The surface that this nanobody initially covers on the manganese transport regulator of Bacillota centers on the end of a short helix and the loop that follows it, and extends to a neighboring helix and a loop near the C-terminus. All structures and binding effects described here come from computation, and none has been measured.

Target sequence: MNISKEDYLKVIYELGGENDLVSNKDIAIRLDISAPSVSEMIKKLLQDGFVEHTLYQGIRLTEYGTKEAKKIRNRHLLWEFFLVEKLGYNLDEIHEEAEKLEHVTSDILEERLDRYLNYPKECPHGSKIIREE

Starting nanobody sequence: QVQLVESGGGLVQAGGSLRLSCTASGRTVSELIMAWFRQAPGKERDRVSAIGARIGETWYHDSVKGRFTISRDNAKNTVYLQMNSLKPEDTAVYYCAAISIYGYGAADGYDYWGQGTQVTVSS

Here is the predicted structure of the unmutated complex.
């Protein structure tokens, strides 16, 4: 499985990285990859301004990184809602599909999908869809 | 559908040891990210330790580092928590939890939970 910068941002957010420090070990566990691989990507995310680092304590999302992480996460959740509610997918089938779709969703597509679905408050698994004001 | 069954809890004196087991069915543990949580009376449920699916990276809460060890036996489809040097503050119901590596993206937490096993450490 290719692990993109977007997948890292989403995982860091899910691990509480907006408000708390997240360890490389937690990221490695969640993504099921080696700790060295995580360290390599974290360097790239630092360079791009998505995260900030506290030596020996972990990383946190910047405001920019948080915005991007929420965007990817919301796209994922909107697609899960669509797949279940409109296409009749089973709950155990939707994660892989939504994972692919989230990375190719434009801002325009996301907005129109959200509108089409009447701005759902949560995905079928109960995860809250959080929208910025 | 994944089911998780914990065992190995009990009463033990401070300084003693217990090993908890969590046996999975419905899916191999090599496809699951697994964790142990605990909940003491009147407290929120806290994650104690976690282990990755195939690569097997481990994580430990600071309060248990050096005392607890998480491990996996793929042949028995079981994850263990070896608890050494137990303290009264380790008294809690311990839960095994899991999430599929294929289903982690949108979930806010672990998808599958056991019923819990009581660990009581006498003061």
């Amino acid at each position: 499985m290719n692990i993109s910068k977007e997948d890292y941002l989403k995982v860091i957010y899910e691990l509480g990285g907006e408000n708390d420090l997240v360890s490389n070990k937690d990221i490695a566990i969640r993504l099921d990859i080696s700790a060295p691989s995580v360290s390599e990507m974290i360097k790239k995310l630092l360079q791009d301004g998505f995260v900030e680092h506290t030596l020996y304590q972990g990383i946190r999302l910047t405001e920019y990184g948080t915005k991007e992480a929420k965007k990817i996460r919301n796209r994922h959740l909107l697609w899960e809602f669509f797949l279940v509610e409109k296409l009749g997918y089973n709950l155990d089938e939707i994660h892989e599909e939504a994972e692919k779709l989230e990375h190719v969703t434009s801002d325009i597509l996301e907005e129109r999908l959200d509108r089409y679905l009447n701005y759902p408050k949560e995905c079928p698994h109960g995860s809250k869809i959080i929208r910025e004001e | 559908q994944v089911q998780l069954v914990e065992s190995g809890g009990g009463l033990v004196q401070a300084g003693g040891s217990l090993r908890l087991s969590c046996t999975a069915s419905g899916r191999t543990v090599s496809e699951l990210i697994m964790a142990w949580f605990r909940q003491a009376p009147g407290k929120e449920r806290d994650r104690v330790s976690a282990i990755g699916a195939r690569i097997g990276e481990t994580w430990y809460h600071d309060s248990v580092k050096g005392r607890f060890t998480i491990s996996r036996d793929n042949a028995k489809n079981t994850v263990y928590l070896q608890m050494n040097s137990l303290k009264p503050e380790d008294t809690a119901v311990y839960y095994c939890a899991a999430i599929s590596i294929y289903g982690y993206g949108a979930a806010d937490g672990y998808d599958y939970w056991g019923q819990g096993t009581q660990v009581t450490v006498s003061s």

Numbering runs sequentially along each chain and follows no antibody scheme. In the starting model, binder Ile33 (CDR1) rests on target Ile29 and Arg30, and framework Arg47 forms a salt bridge with target Asp26. CDR2 hydrogen-bonds to target Asp32 and Ala35, while CDR3 reaches target Val11 and Ser127. Each variant is built on the running best and compared with it. All replacements are in the binder.

If the binder undergoes E57T in CDR2, its complex with the target is predicted to form less readily. Glu57 hydrogen-bonds to the backbone of target Ala35, whereas the threonine variant yields no reliable binding geometry. The shorter side chain may be unable to span that distance. The starting design remains the running best.

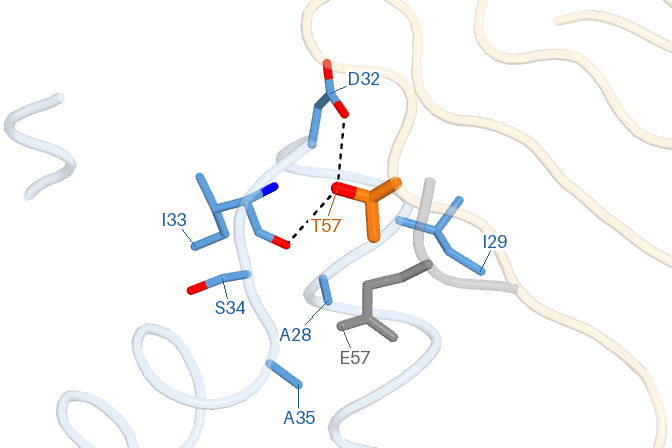
E57T near target Ser34 and Ala35, with the old side chain in gray, the new one in orange and target residues in blue. Only one of the repeated predictions is pictured each time, with dashes for its possible hydrogen bonds; the text counts only contacts that most of the models share.

The predicted effect of Y102R in CDR3, judged against the running best, is an improvement. Tyr102 only grazes target His95 and Glu96. Arg102 forms salt bridges with target Asp7 and Glu99, lies against Leu31 and makes a backbone-to-backbone hydrogen bond with Arg30. A long, positively charged side chain seems well matched to this acidic site, and it is carried forward.

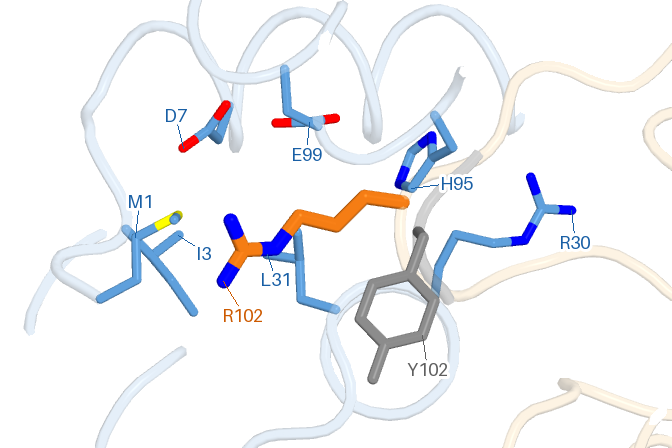
Y102R near target Asp7, Leu31 and Glu99, with the old binder laid onto the new pose.

I55V in CDR2 with A106P in CDR3 is predicted to strengthen binding. Val55 keeps the backbone hydrogen bond to target Asp32 and the packing on Asp32 and Ile33. Ala106 lay against target Gly126, whereas Pro106 makes a backbone hydrogen bond to Arg30. Binder Glu57 gains a salt bridge with target Lys25, although Arg102 loses some contacts. Proline may stiffen the loop usefully, but the contributions cannot be separated. Both replacements are retained.

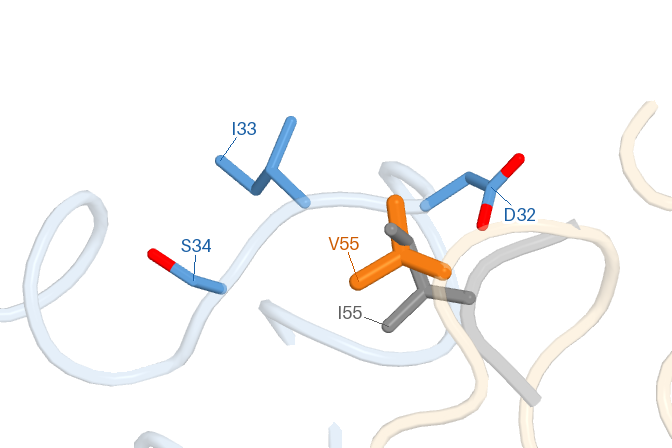
I55V beside target Asp32, Ile33 and Ser34.

R54K with E57M, both in CDR2, appears in the model to impair binding severely. Arg54 had a backbone hydrogen bond to target Asp32, and Glu57 engaged target Lys25 and Ala35; the variant cannot be placed with confidence. Methionine can replace neither polar interaction of the glutamate, which fits the result with threonine, though Lys54 may share responsibility. The pair is discarded.

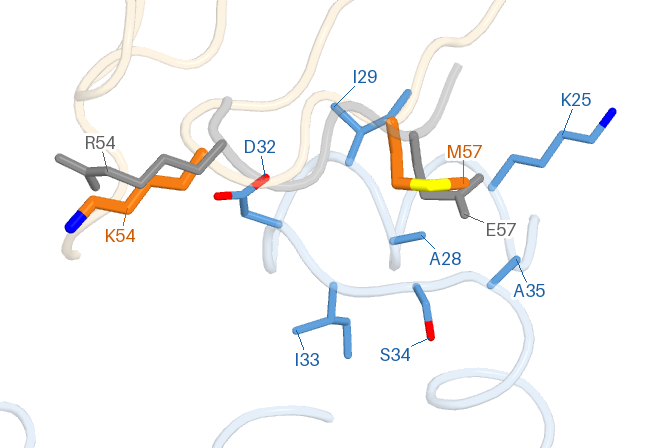
R54K and E57M near target Lys25, Asp32 and Ala35.

The next variant models I101V with Y104I in CDR3, and the pair is predicted to enhance binding. Ile101 only brushed target Arg30, while Val101 packs on Leu31 and Asp32 and hydrogen-bonds through its backbone to His95. Tyr104 contacted target His76 and His95. Ile104 gives up a hydrogen bond to His76 but nestles among Lys10, Glu14, Arg73, His76 and Leu77, where leucine and the carbon stems of charged residues plausibly suit a compact hydrophobic group. Both are kept, although binder Glu57 loses its salt bridge.

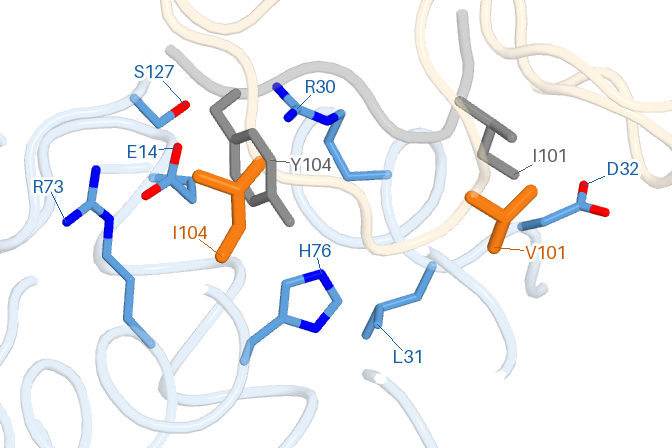
I101V and Y104I near target Leu31, Asp32, Glu14, Arg73 and His76.

Introducing G52A in CDR2 and G105Y in CDR3 sharply decreases the predicted affinity. Gly52 sat at the edge of target Ile29 and Asp32, and Gly105 at the edge of Glu14 and Ser127. No dependable pose emerges for the variant. Either glycine may be needed for close approach or for a backbone shape that other residues resist, and both stay.

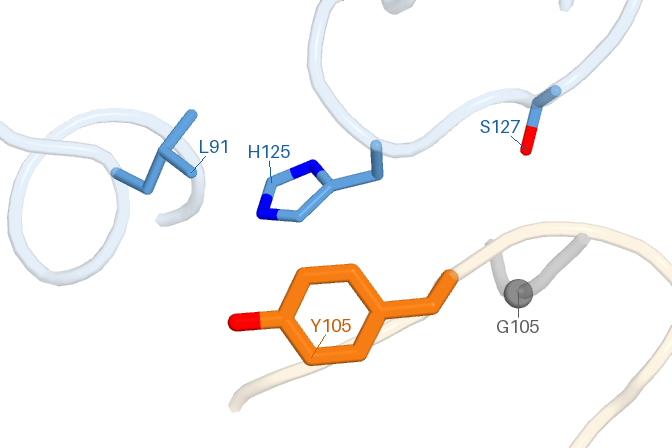
G105Y near target Leu91, His125 and Ser127.

If the binder undergoes T58I and W59N in CDR2, the complex is expected to form about as readily. Position 58 remains marginal to target Lys25 and Ile29. Trp59 packed on target Lys25 and Asp26, while Asn59 keeps the former contact and hydrogen-bonds to Asp26. A polar bond may offset the lost aromatic surface. The running best is unchanged.

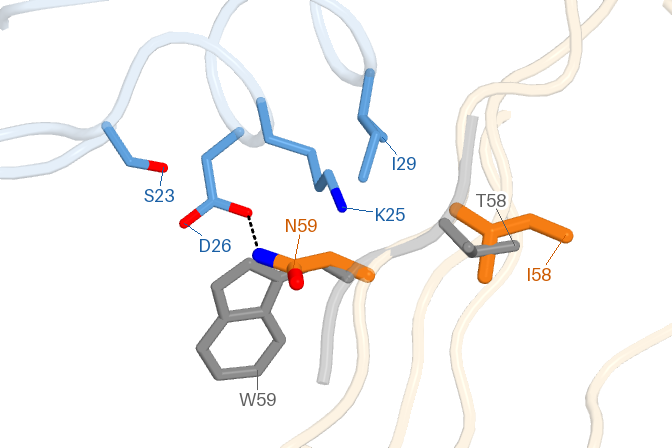
T58I and W59N near target Lys25, Asp26 and Ile29.

For P106E with Y112G in CDR3, the computed effect on binding is a reduction. Pro106, by now resting on target His125 and Gly126, gives way to a glutamate that keeps Gly126 and hydrogen-bonds to the Ser127 backbone. Gly112 loses the tyrosine's faint contact with target Asp92 and His125, and binder Asp111 also stops packing on His125. Looser contact with this histidine, or a more flexible loop, may outweigh the new bonds. Neither replacement is kept.

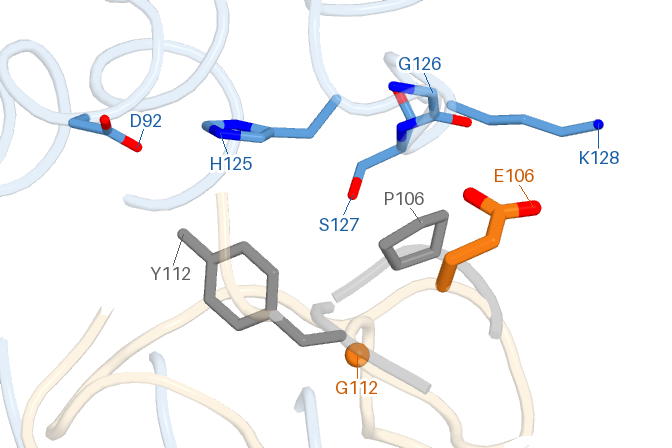
P106E and Y112G near target Asp92, His125, Gly126 and Ser127.

I33V in CDR1 with S100M in CDR3 strengthens predicted binding. Each keeps its predecessor's partners: target Ile29 and Arg30 for Val33, and His95 for Met100. The gains lie elsewhere, as binder Arg27 forms a salt bridge with target Glu96 and a hydrogen bond to the Asp92 backbone, and binder Ile99 meets target Arg30. The altered side-chain sizes may let the loops settle more closely. This variant becomes the running best.

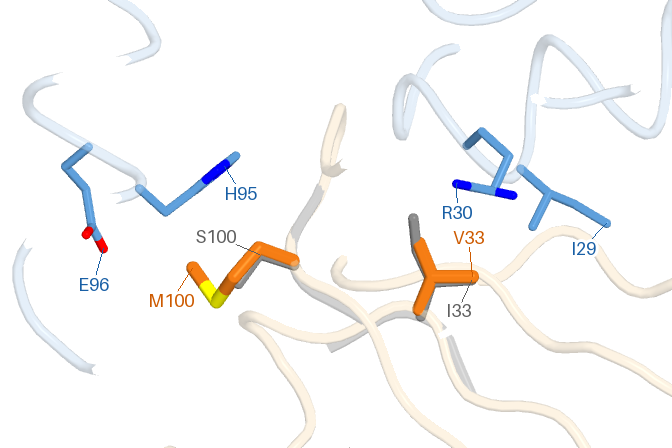
I33V and S100M near target Ile29, Arg30 and His95.

G103V with I104L in CDR3 appears, by prediction, to impair binding greatly. Gly103 made a backbone hydrogen bond to target Arg30, which Val103 loses. Leu104 preserves most of the isoleucine's packing but no longer reaches target Arg73, and binder Arg27 releases target Asp92 and Glu96. A branched residue at 103 may distort the loop, although leucine's share is unknown. Both are dropped.

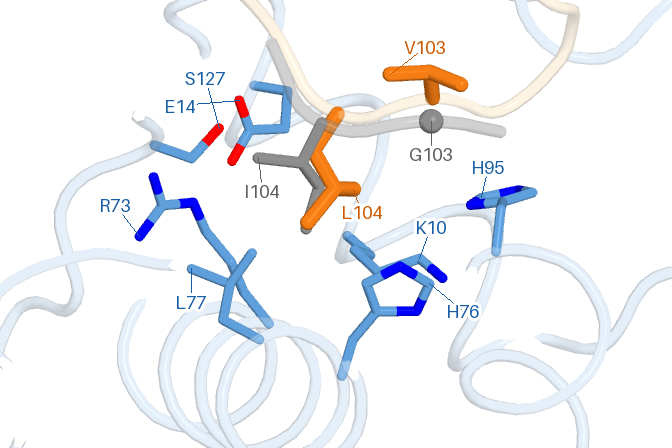
G103V and I104L near target Glu14, Arg73, His76 and His95.

Modeled next are V55I in CDR2 and G105R in CDR3, which together are predicted to weaken binding substantially. Ile55 has the same contacts as valine with target Asp32 and Ile33. Arg105 merely skims target Glu14, Arg30, His125 and Ser127, while binder Val33, Arg102 and Pro106 each lose a contact. Crowding at 105 would fit the earlier tyrosine variant, but neither case tests that position alone. The running best stands.

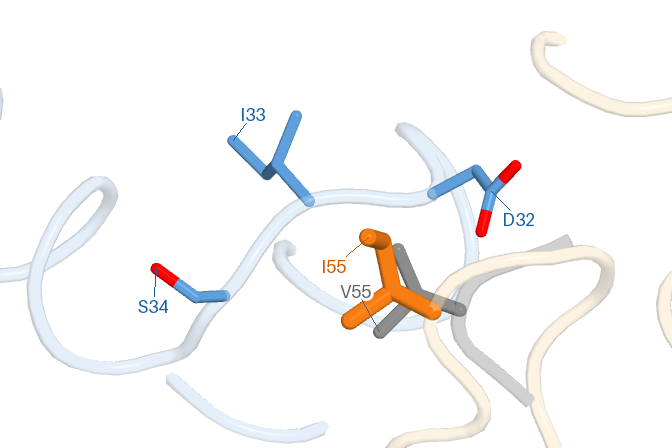
V55I beside target Asp32, Ile33 and Ser34.

Introducing D108G into CDR3 leaves the predicted affinity essentially unchanged. Asp108 has no stable partner, and Gly108 only approaches target Glu14 and Arg30. Binder Gly105 gains a backbone hydrogen bond to target Ser127, but binder Asp111 loses its bond to His125, and binder Glu31 comes near the like-charged target Glu96. These and other shifts seem to cancel, and the replacement is not adopted here.

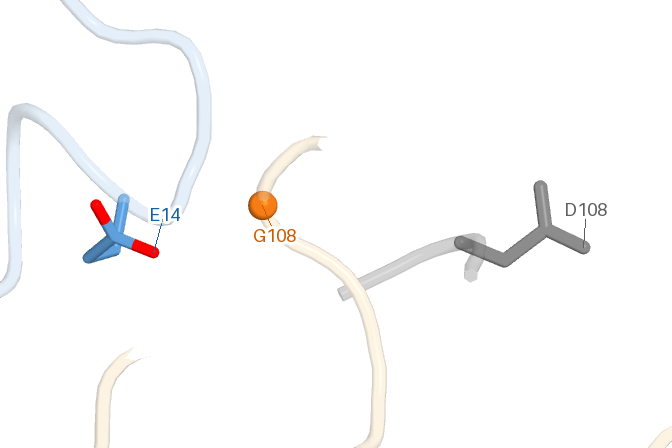
D108G near target Glu14, with the old binder laid onto the new pose.

With V55M in CDR2 and I104Q in CDR3, the complex is predicted to form less readily. Met55 keeps the valine's contacts and adds target Ser34. Gln104 hydrogen-bonds to target His76 but loses the packing on Lys10 and Arg73, and binder Arg27, Val33 and Met100 also give up contacts. As with tyrosine, a bond to His76 seems a poor substitute for isoleucine's broader packing, though Met55 may contribute. The pair is set aside.

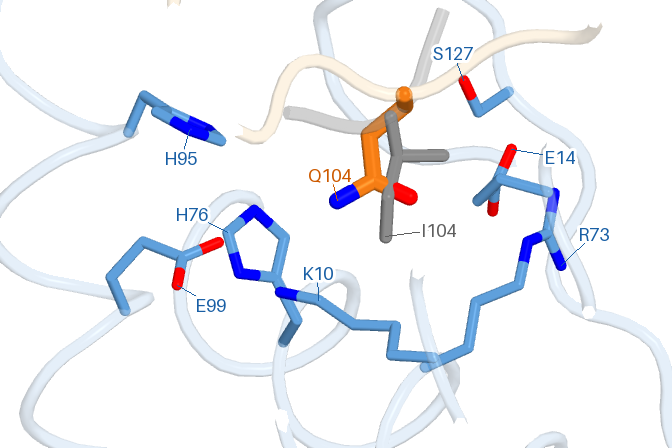
I104Q near target Lys10, Glu14, Arg73 and His76.

The predicted effect of G52I in CDR2 with I104P in CDR3 is a large reduction in binding. The glycine's light contact with target Ile29 and Asp32 and the isoleucine's packing around His76 give way to a model with no trustworthy pose. Bulk at 52 may obstruct approach, as alanine might have, and proline could both bend CDR3 and underfill the site. Neither is retained.

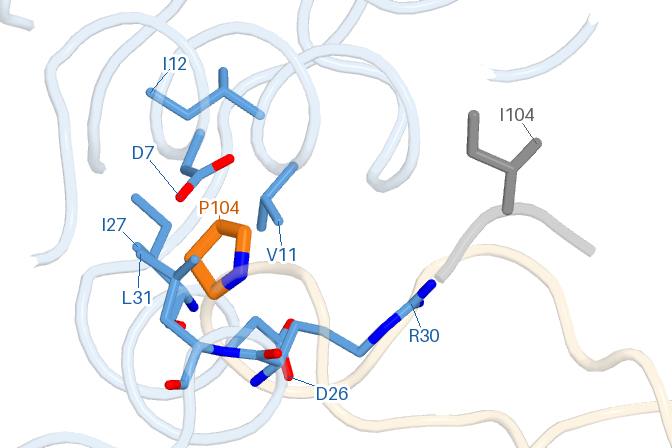
I104P near target Asp7, Val11, Arg30 and Leu31, with the variant laid onto the earlier design's pose.

G103P with D111Y in CDR3 is predicted to weaken binding greatly. Pro103 packs on target His95 and Glu99 but lacks the glycine's backbone bond to Arg30. Tyr111 loses the aspartate's hydrogen bond and packing with target His125. The binder shifts on the target, and its Arg27 again parts from Asp92 and Glu96. Together with the valine variant, this suggests that position 103 needs glycine's flexibility, though Tyr111 may also be costly. Both are rejected.

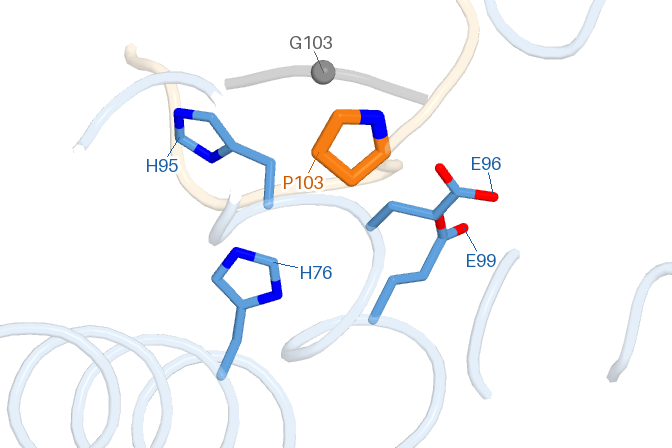
G103P near target His76, His95 and Glu99, with the old binder laid onto the new pose.

D108G with D111T in CDR3 appears in the model to improve binding. Position 108 has no lasting target contact before or after. Thr111 packs on target His125 without the aspartate's hydrogen bond, and a backbone bond from binder Gly105 to target Ser127 appears as one from Gly109 to Arg30 disappears. Since D108G alone was neutral, the gain probably comes from Thr111 or from the combination. The contacts do not explain it, although shedding negative charge may help against an acidic target. Both are carried forward.

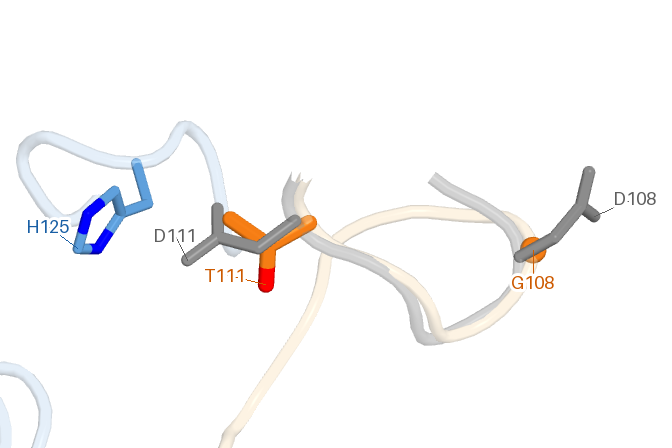
D108G and D111T, shown with target His125.

The modeled replacements here are R102Y and T111D in CDR3, and they are predicted to impair binding severely. Tyr102 keeps the backbone bond with target Arg30 and the packing on Leu31 and Glu99, but loses the salt bridges to Asp7 and Glu99 and the backbone bond to Lys10. Asp111 still rests on target His125. The lost charge pairing is a likely cause, given the gain from Y102R alone, and the restored aspartate may add to it. Neither is kept.

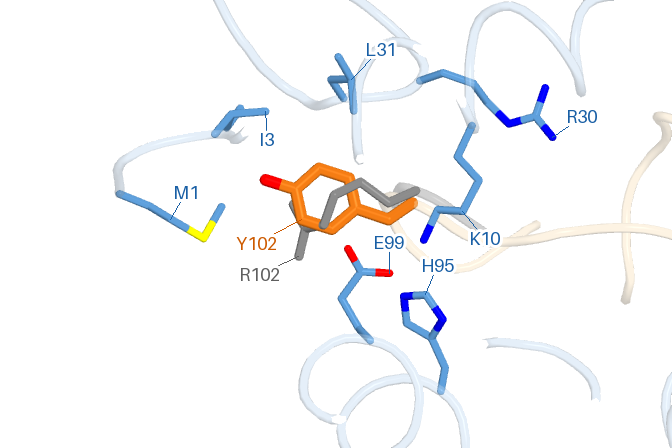
R102Y near target Lys10, Arg30, Leu31 and Glu99.

The best design overall carries I33V, I55V, S100M, I101V, Y102R, Y104I, A106P, D108G and D111T. Its predicted binding is far better than that of the starting nanobody, and its interface is modeled with confidence.

Final sequence: QVQLVESGGGLVQAGGSLRLSCTASGRTVSELVMAWFRQAPGKERDRVSAIGARVGETWYHDSVKGRFTISRDNAKNTVYLQMNSLKPEDTAVYYCAAIMVRGIGPAGGYTYWGQGTQVTVSS

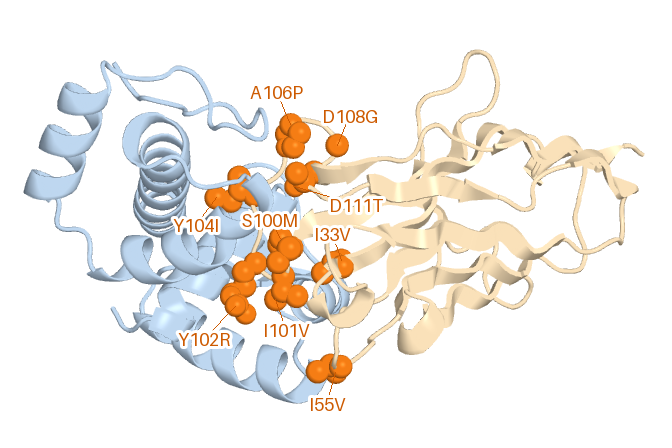
The final complex, with the target in pale blue, the binder in pale orange and side chains that differ from the start as orange spheres.

The predictions favor a binder that grips the target from Lys25 to Ala35 while filling the neighboring helical surface with CDR3. The clearest preference is for arginine at binder position 102, paired with target Asp7 and Glu99. Isoleucine is favored at 104, among target Lys10, Glu14, Arg73, His76 and Leu77. Valines at 33, 55 and 101 suit the stretch from target Ile29 to Ile33, where CDR2 backbone bonds hold Asp32, and Met100 and Thr111 cover target His95 and His125. Around the rim, binder Glu57 engages target Lys25 and Ala35, while binder Arg27 and Arg47 pair with target Glu96 and Asp26.

The predictions argue against removing the charge at binder positions 57 or 102, placing polar residues or proline at 104, or adding side chains to the glycines at 52, 103 and 105. Positions 58, 59 and 108 seem more tolerant. Apart from those at 57, 102 and 108, these preferences rest on paired replacements and are correspondingly less certain.